Target, an SCP2 domain-containing protein from Parvularculaceae: MEELLAQAGDYFRRRFDGVIRIEIDNASSAIWVDGRTEPPVVSMQAPENVSSDFCLWRTSSNTLTRILSPETRRLEGAYIAGRLAISGDMAVMSRLEIGEE

Starting nanobody: QVQLQESGGGLVQPGGSLRLSCTASESLSLHYVLGWYRQISGKERELVARIILIFRKTDYSDSVKGRFTITRDNTKNTVYLQMNSLKRGDTAVYYCNARLVGLGSSENIWGQGTQVTVSS

Folding the sequences together gives this model.
Amino acid sequence: MEELLAQAGDYFRRRFDGVIRIEIDNASSAIWVDGRTEPPVVSMQAPENVSSDFCLWRTSSNTLTRILSPETRRLEGAYIAGRLAISGDMAVMSRLEIGEE
Amino acid sequence: QVQLQESGGGLVQPGGSLRLSCTASESLSLHYVLGWYRQISGKERELVARIILIFRKTDYSDSVKGRFTITRDNTKNTVYLQMNSLKRGDTAVYYCNARLVGLGSSENIWGQGTQVTVSS
């Protein structure tokens, strides 16, 4: 969990005006990415004033590690392959600026 | 049940252009990946172009990059394939596809196909 939190902190660099909750298979905790700030805040605690319709990611820890890798752009591939499920406030996904730093 | 209808195929000379259209019978959620595939006679069906709706991202096969453009008109439930600089090797049946991904996907929808023939 700690390594994934660190990877997420390095991955989400730009404000995206939304909140992502990352649920990891077989884990008791989720990762929250609050992109309403610049830089986004990554935490295991839910942010304040979250709308009921946040963007939800569901995936395995192995898939998440690959998605968050700085060397690859694996997000779209994981989604198309069904290894990453996205629901809720999906409009967030069009506002992510991954790899544009 | 969602249905897809292709149109716009036909006969065109090398170097010419065509625009294919694919209309869905109802609005499709962001959970879909929309695309065009083709089947060249004697070969397996292959991806030509796709739109990943949730990311607003397009992908193209290497054989069509720079010549074909996929676009979407959300207000008309329609996906287009603009085909420029057509070559004889582009002759195929072109199929529209909508694939539900993400949430327990079990839906993969195909149109009936439209023939594109590039011949002088």

The site comprises the target's helical residues L75, E76, Y79, I80, M90, M93 and S94, strand residues R58, T59, A85 and I86, and loop residues G82, R83 and L84. The starting nanobody meets the target through L30 and H31 in CDR1, I52 and I54 through K57 in CDR2, and V101 in CDR3. Numbering is sequential along each chain, not by an antibody scheme.

All structures and outcomes here come from computed predictions, not from measurements of affinity. Each trial makes replacements in the nanobody and is compared with the reference, the best design up to that point.

Trial 1 makes H31→N in CDR1, where the histidine rests against target M90. Predicted binding is stronger, and this variant becomes the reference. N31 keeps the M90 contact and adds a hydrogen bond to the backbone of target I86, while nanobody L30 loses its backbone hydrogen bond to target Y79. The small amide probably suits the exposed backbone better than the ring does.

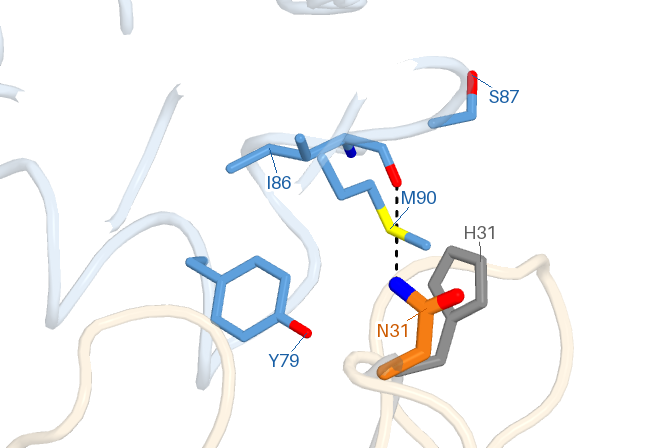
H31→N near target Y79, I86, S87 and M90, with the old side chain gray, the new one orange and target residues blue. The close-ups each come from a single predicted structure, whose polar contacts are dashed; the text counts only contacts that most of the models share.

Trial 2 tests N31→G, removing the side chain that bonds to target I86 and touches M90. The result is a predicted loss. G31 forms a backbone hydrogen bond to target Y79, but both former contacts disappear, and nanobody I52 parts from target E76. A side chain at position 31 appears to be worth more than this backbone bond.

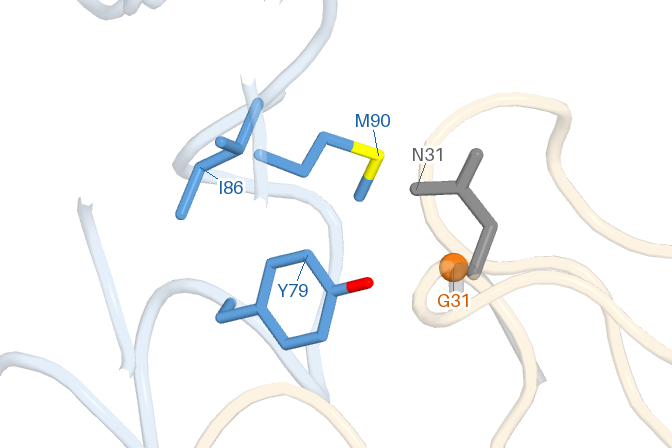
N31→G with target Y79, I86 and M90.

Trial 3 combines I52→T, I54→L and F55→W in CDR2. All three original residues contact target Y79. I52 also touches E76 and I80, I54 touches I86, M90 and M93, and F55 touches L75, E76 and M93. The variant is predicted to bind far more weakly, and no reliable complex emerges. Lost hydrophobic surface at 52 or crowding at 55 could be responsible, but the replacements cannot be separated.

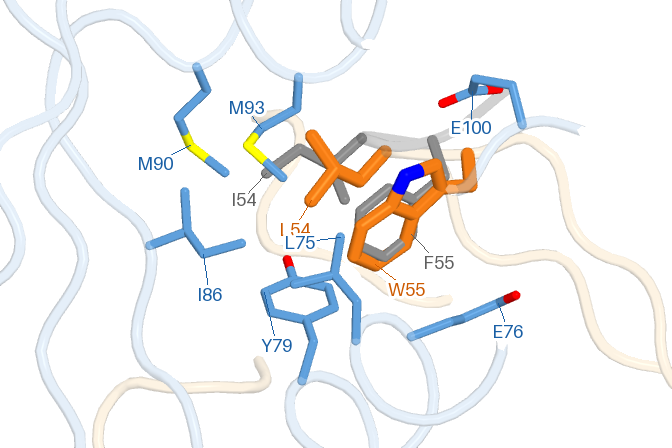
F55→W and I54→L with target L75, E76, Y79, I86, M90 and M93.

Trial 4 makes R56→F at a CDR2 residue lying against target S94. Predicted binding is essentially unchanged, and the reference keeps R56. Phenylalanine touches the same serine, which suggests that this contact depends little on charge.

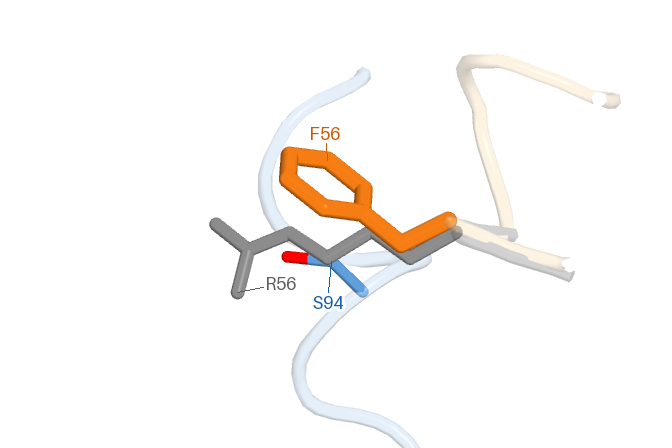
R56→F beside target S94.

Trial 5 introduces I52→R, D59→T and G102→L. I52 lies on target E76, Y79 and I80, nanobody D59 sits near the like charge of E76, and G102 in CDR3 grazes target A85 and I86. A large predicted loss follows, with no dependable binding geometry. Any relief from removing the acid may be outweighed by a long, charged side chain on a largely hydrophobic patch, or by added bulk at 102.

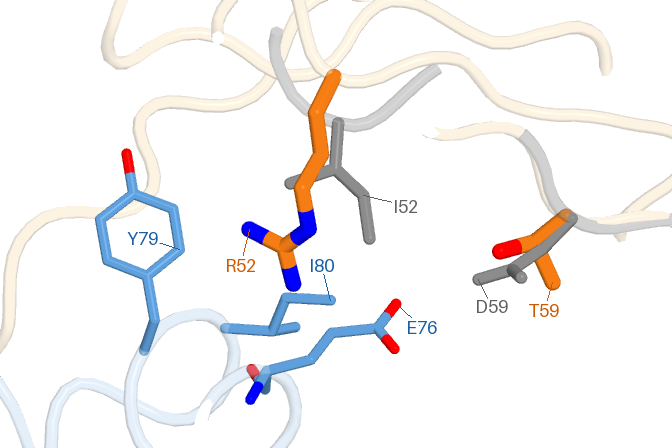
I52→R and D59→T, overlaid on the reference pose, with target E76, Y79 and I80.

Trial 6 pairs I54→L with F55→K. The original residues share target Y79 and M93, with I54 extending to I86 and M90, and F55 to L75 and E76. Predicted binding is much weaker, and the nanobody's placement becomes uncertain. Although lysine could in principle pair with E76, exchanging an aromatic ring for a charge probably costs hydrophobic packing. Its effect is not isolated from the leucine's.

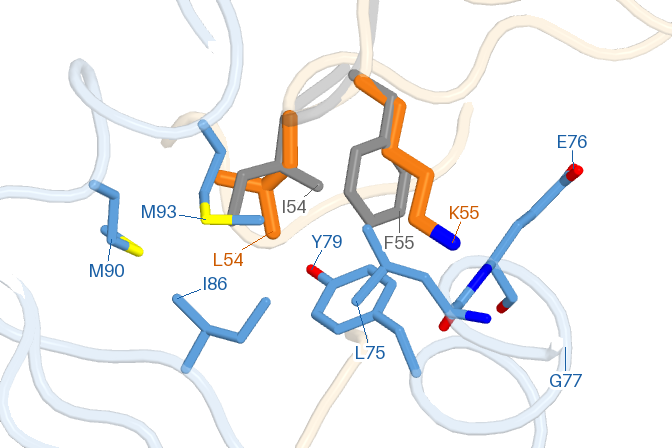
I54→L and F55→K, overlaid on the reference pose, with target L75, E76, Y79, I86, M90 and M93.

Trial 7 makes L30→F, K57→V and G102→Q, one in each CDR. L30 contacts target M90, K57 forms a salt bridge with target E76, and G102 skims target A85 and I86. The predicted loss is large. F30 only brushes target Y79 and M90, V57 touches E76 without a charge to pair with it, and Q102 grazes target G82. Nanobody F55 gains contact with target I86, but N31 loses its bond to that residue. The missing polar interactions and looser CDR1 packing may all contribute.

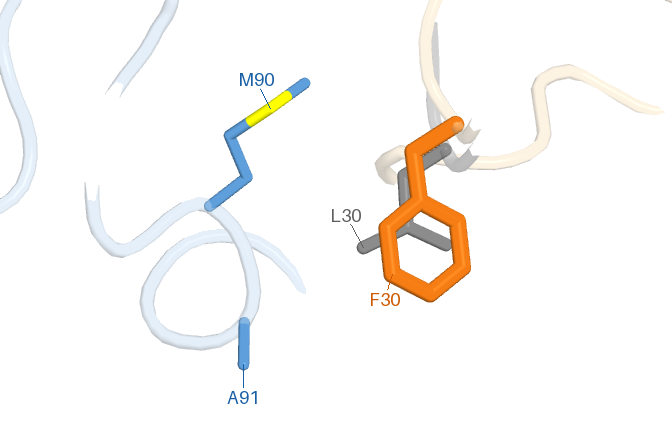
L30→F near target M90 and A91.

Trial 8 tests V101→Y in CDR3, where valine sits against target Y79 and I80. This variant is predicted to bind more weakly. Tyrosine touches the same residues, and nanobody D59 is no longer close to the like charge of target E76, so the contacts do not explain the loss. The ring may simply fit less well than a compact side chain.

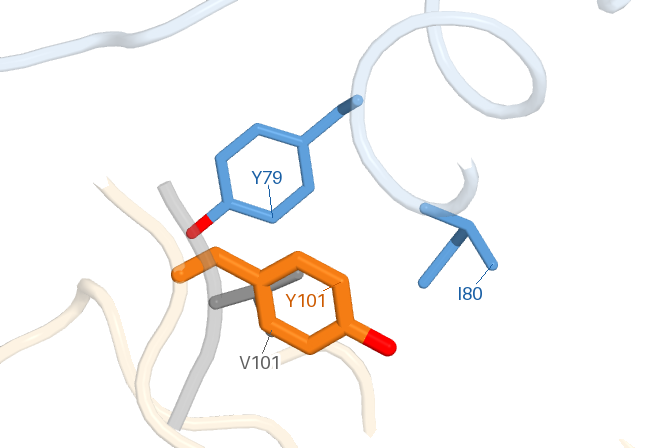
V101→Y with target Y79 and I80.

Trial 9 combines N31→M and G102→I. N31 bonds to the target's I86 backbone and touches M90, while G102 lies lightly against A85 and I86. Predicted binding falls sharply, leaving no trustworthy model of the complex. Methionine cannot reproduce the amide's hydrogen bond, and isoleucine adds branched bulk near the target strand. Either could matter.

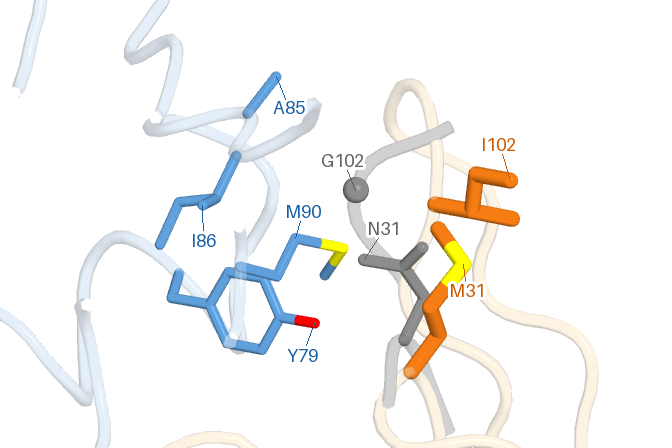
N31→M and G102→I with target Y79, A85, I86 and M90.

Trial 10 makes I54→T alone, at the residue nestled among target Y79, I86, M90 and M93. Predicted binding is far weaker. T54 still touches Y79, M90 and M93, and gains a hydrogen bond to Y79 and a backbone-to-backbone bond with target S94. It no longer reaches I86, however, and in CDR1, L30 leaves M90 and N31 loses its I86 bond. New hydrogen bonds apparently do not compensate for poorer filling of this hydrophobic patch and the accompanying loss of CDR1 contacts.

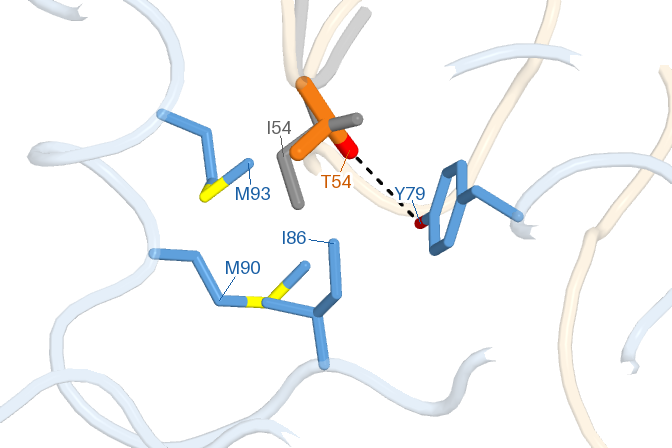
I54→T among target Y79, I86, M90 and M93.

Trial 11 introduces I52→V, I54→Y and R99→F. I52 covers target E76, Y79 and I80, I54 occupies the patch of Y79, I86, M90 and M93, and R99 in CDR3 hydrogen-bonds to the target's I80 backbone. The outcome is a large predicted loss without a well-defined complex. Valine offers less surface, tyrosine may be too bulky, and phenylalanine cannot make arginine's bond, but their individual costs are unknown.

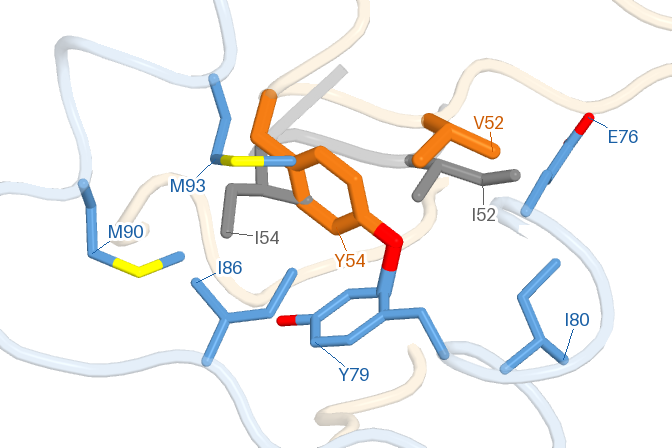
I54→Y and I52→V with target E76, Y79, I80, I86, M90 and M93.

Trial 12 pairs V33→I in CDR1 with G102→S. V33 has no persistent target contact, and G102 just reaches target A85 and I86. The pair gives a predicted gain and joins N31 in the new reference. I33 lies against target Y79 and I80, and S102 grazes target G82 and A85. Farther along CDR3, L103 meets target R58 and G104 forms a backbone-to-backbone hydrogen bond with G82. N31 loses its bond to target I86, and nanobody I52 and D59 both draw away from target E76. Added hydrophobic reach and closer CDR3 engagement plausibly outweigh the lost contacts, though neither replacement can be credited alone.

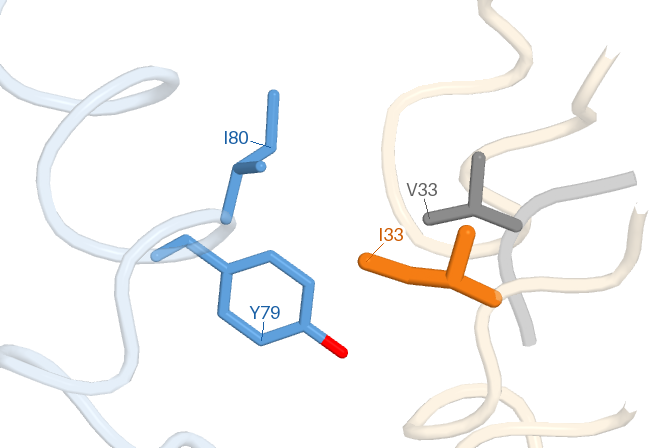
V33→I beside target Y79 and I80.

Trial 13 makes F55→A and V101→I. F55 spans target L75, E76, Y79 and M93, and V101 touches Y79. The variant is predicted to bind much more weakly and has no credible docked arrangement. Removing the broad aromatic contact is the likelier cause, although the extra methyl group at 101 may contribute.

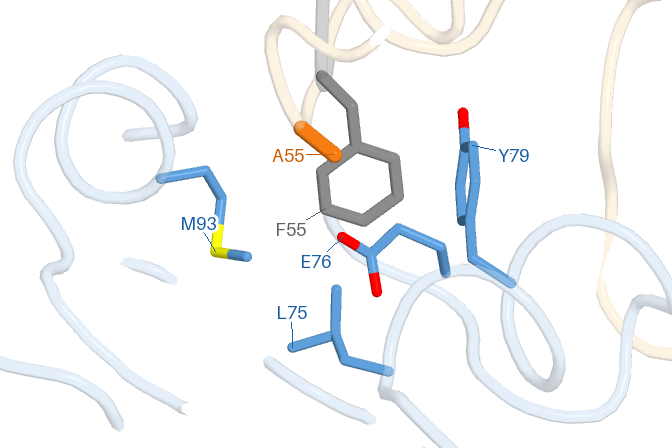
F55→A with target L75, E76, Y79 and M93.

Trial 14 combines S29→L, N31→Y and V101→M. S29 in CDR1 makes no lasting target contact, N31 now touches only target M90, and V101 contacts target Y79. Predicted binding is much weaker, with the binding mode unresolved. All three side chains grow, so crowding is possible, but there are no reliable contacts to confirm it.

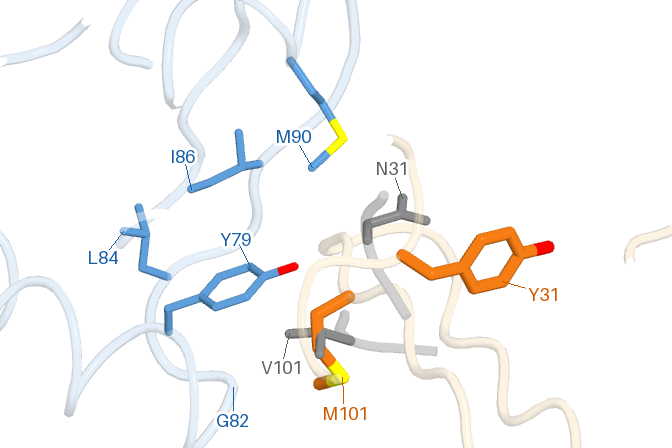
V101→M and N31→Y with target Y79, G82, L84, I86 and M90.

Trial 15 tests I52→D, I54→Y and R99→F. On the target, I52 contacts Y79 and I80, I54 contacts Y79, I86, M90 and M93, and R99 bonds to the I80 backbone. A large predicted loss results, and no convincing complex forms in the model. Aspartate brings a negative charge to a hydrophobic surface near target E76. However, Y54 and F99 also occur in trial 11, so the acid need not be the cause.

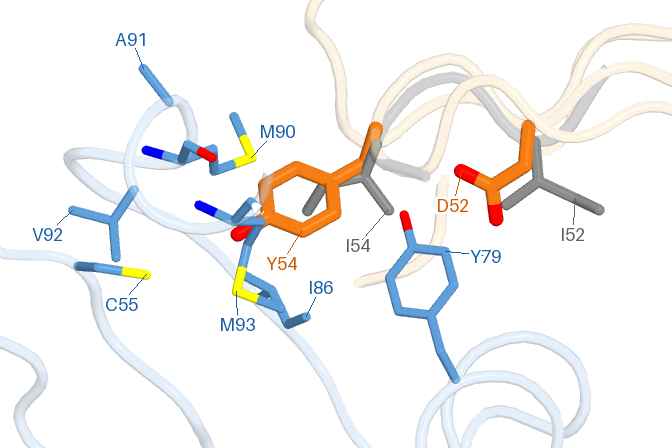
I54→Y and I52→D, overlaid on the reference pose, with target Y79, I86, M90 and M93.

Trial 16 introduces L30→F, I54→L and S102→I. L30 rests on target M90, I54 on Y79, I86, M90 and M93, and S102 lightly on G82 and A85. Predicted binding is weaker. F30 and L54 retain their predecessors' partners, while I102 grazes only G82. These small differences offer no clear explanation, although both F30 and I102 also appear in earlier variants with predicted losses.

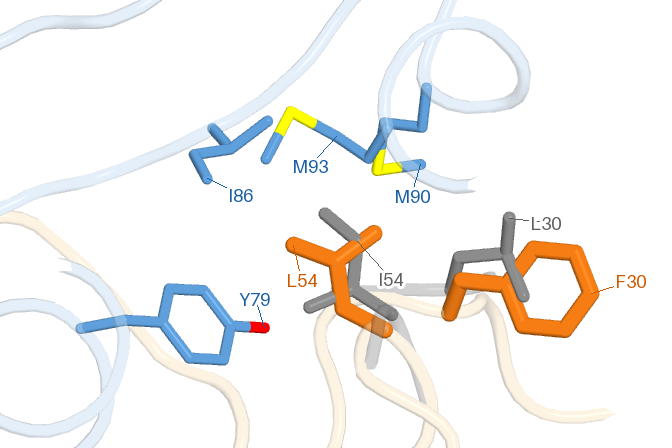
I54→L and L30→F with target Y79, I86, M90 and M93.

Trial 17 makes S29→N, I54→L and K57→R. S29 has no stable target partner, I54 sits among target Y79, I86, M90 and M93, and K57 lies against target E76 in a salt bridge. The variant is predicted to bind more tightly, and all three replacements are kept. N29 remains without a stable partner, L54 keeps Y79, I86 and M93 but not M90, and R57 maintains the salt bridge. N31 now hydrogen-bonds to both target Y79 and the I86 backbone, while nanobody I33 loses Y79 and nanobody R50 loses target I80. The new N31 bonds may underlie the gain, but no single replacement is isolated. Leucine at 54 is evidently tolerated here, which suggests that the losses in trials 3, 6 and 16 involve the replacements accompanying it.

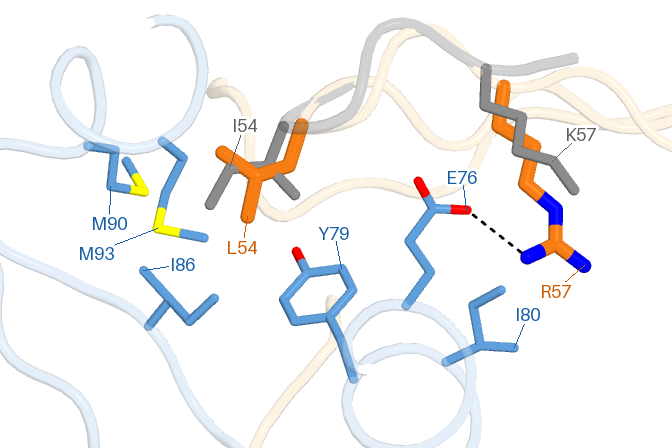
I54→L and K57→R with target E76, Y79, I80, I86, M90 and M93.

The best design overall is that of trial 17, carrying S29→N, H31→N, V33→I, I54→L, K57→R and G102→S. Its interface is modelled with confidence, and its predicted binding is far stronger than that of the starting nanobody.

Final nanobody: QVQLQESGGGLVQPGGSLRLSCTASESLNLNYILGWYRQISGKERELVARIILLFRRTDYSDSVKGRFTITRDNTKNTVYLQMNSLKRGDTAVYYCNARLVSLGSSENIWGQGTQVTVSS

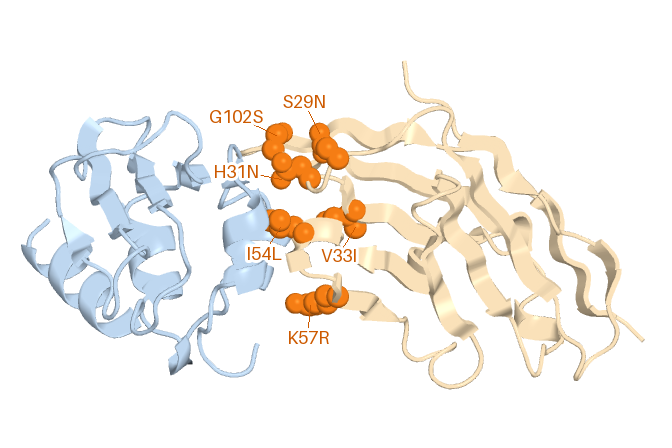
The whole final complex, with the target pale blue, the nanobody pale orange and side chains that differ from the start as orange spheres.

For this target, the predictions favor hydrophobic coverage of Y79 and its neighbors L75, I80, I86, M90 and M93. The nanobody supplies it with leucine or isoleucine at 54, phenylalanine at 55, and aliphatic side chains at 30, 33, 52 and 101. Around this center, the favored design has asparagine at 31 bonding to target Y79 and the I86 backbone, a positive charge at 57 opposite target E76, and arginine at 99 bonding to the target's I80 backbone. It keeps position 102 small, with L103 lying on target R58, R83, L84 and A85, and G104 bonding to the G82 backbone. Position 56 accepts either arginine or phenylalanine.

The clearest replacements to avoid, each a predicted loss on its own, are threonine at 54, glycine at 31 and tyrosine at 101. Evidence from combined replacements is less certain, but argues against polar or charged residues at 52, replacing F55 or R99, removing the charge at 57, and adding bulk at 30, 31, 54 or 102.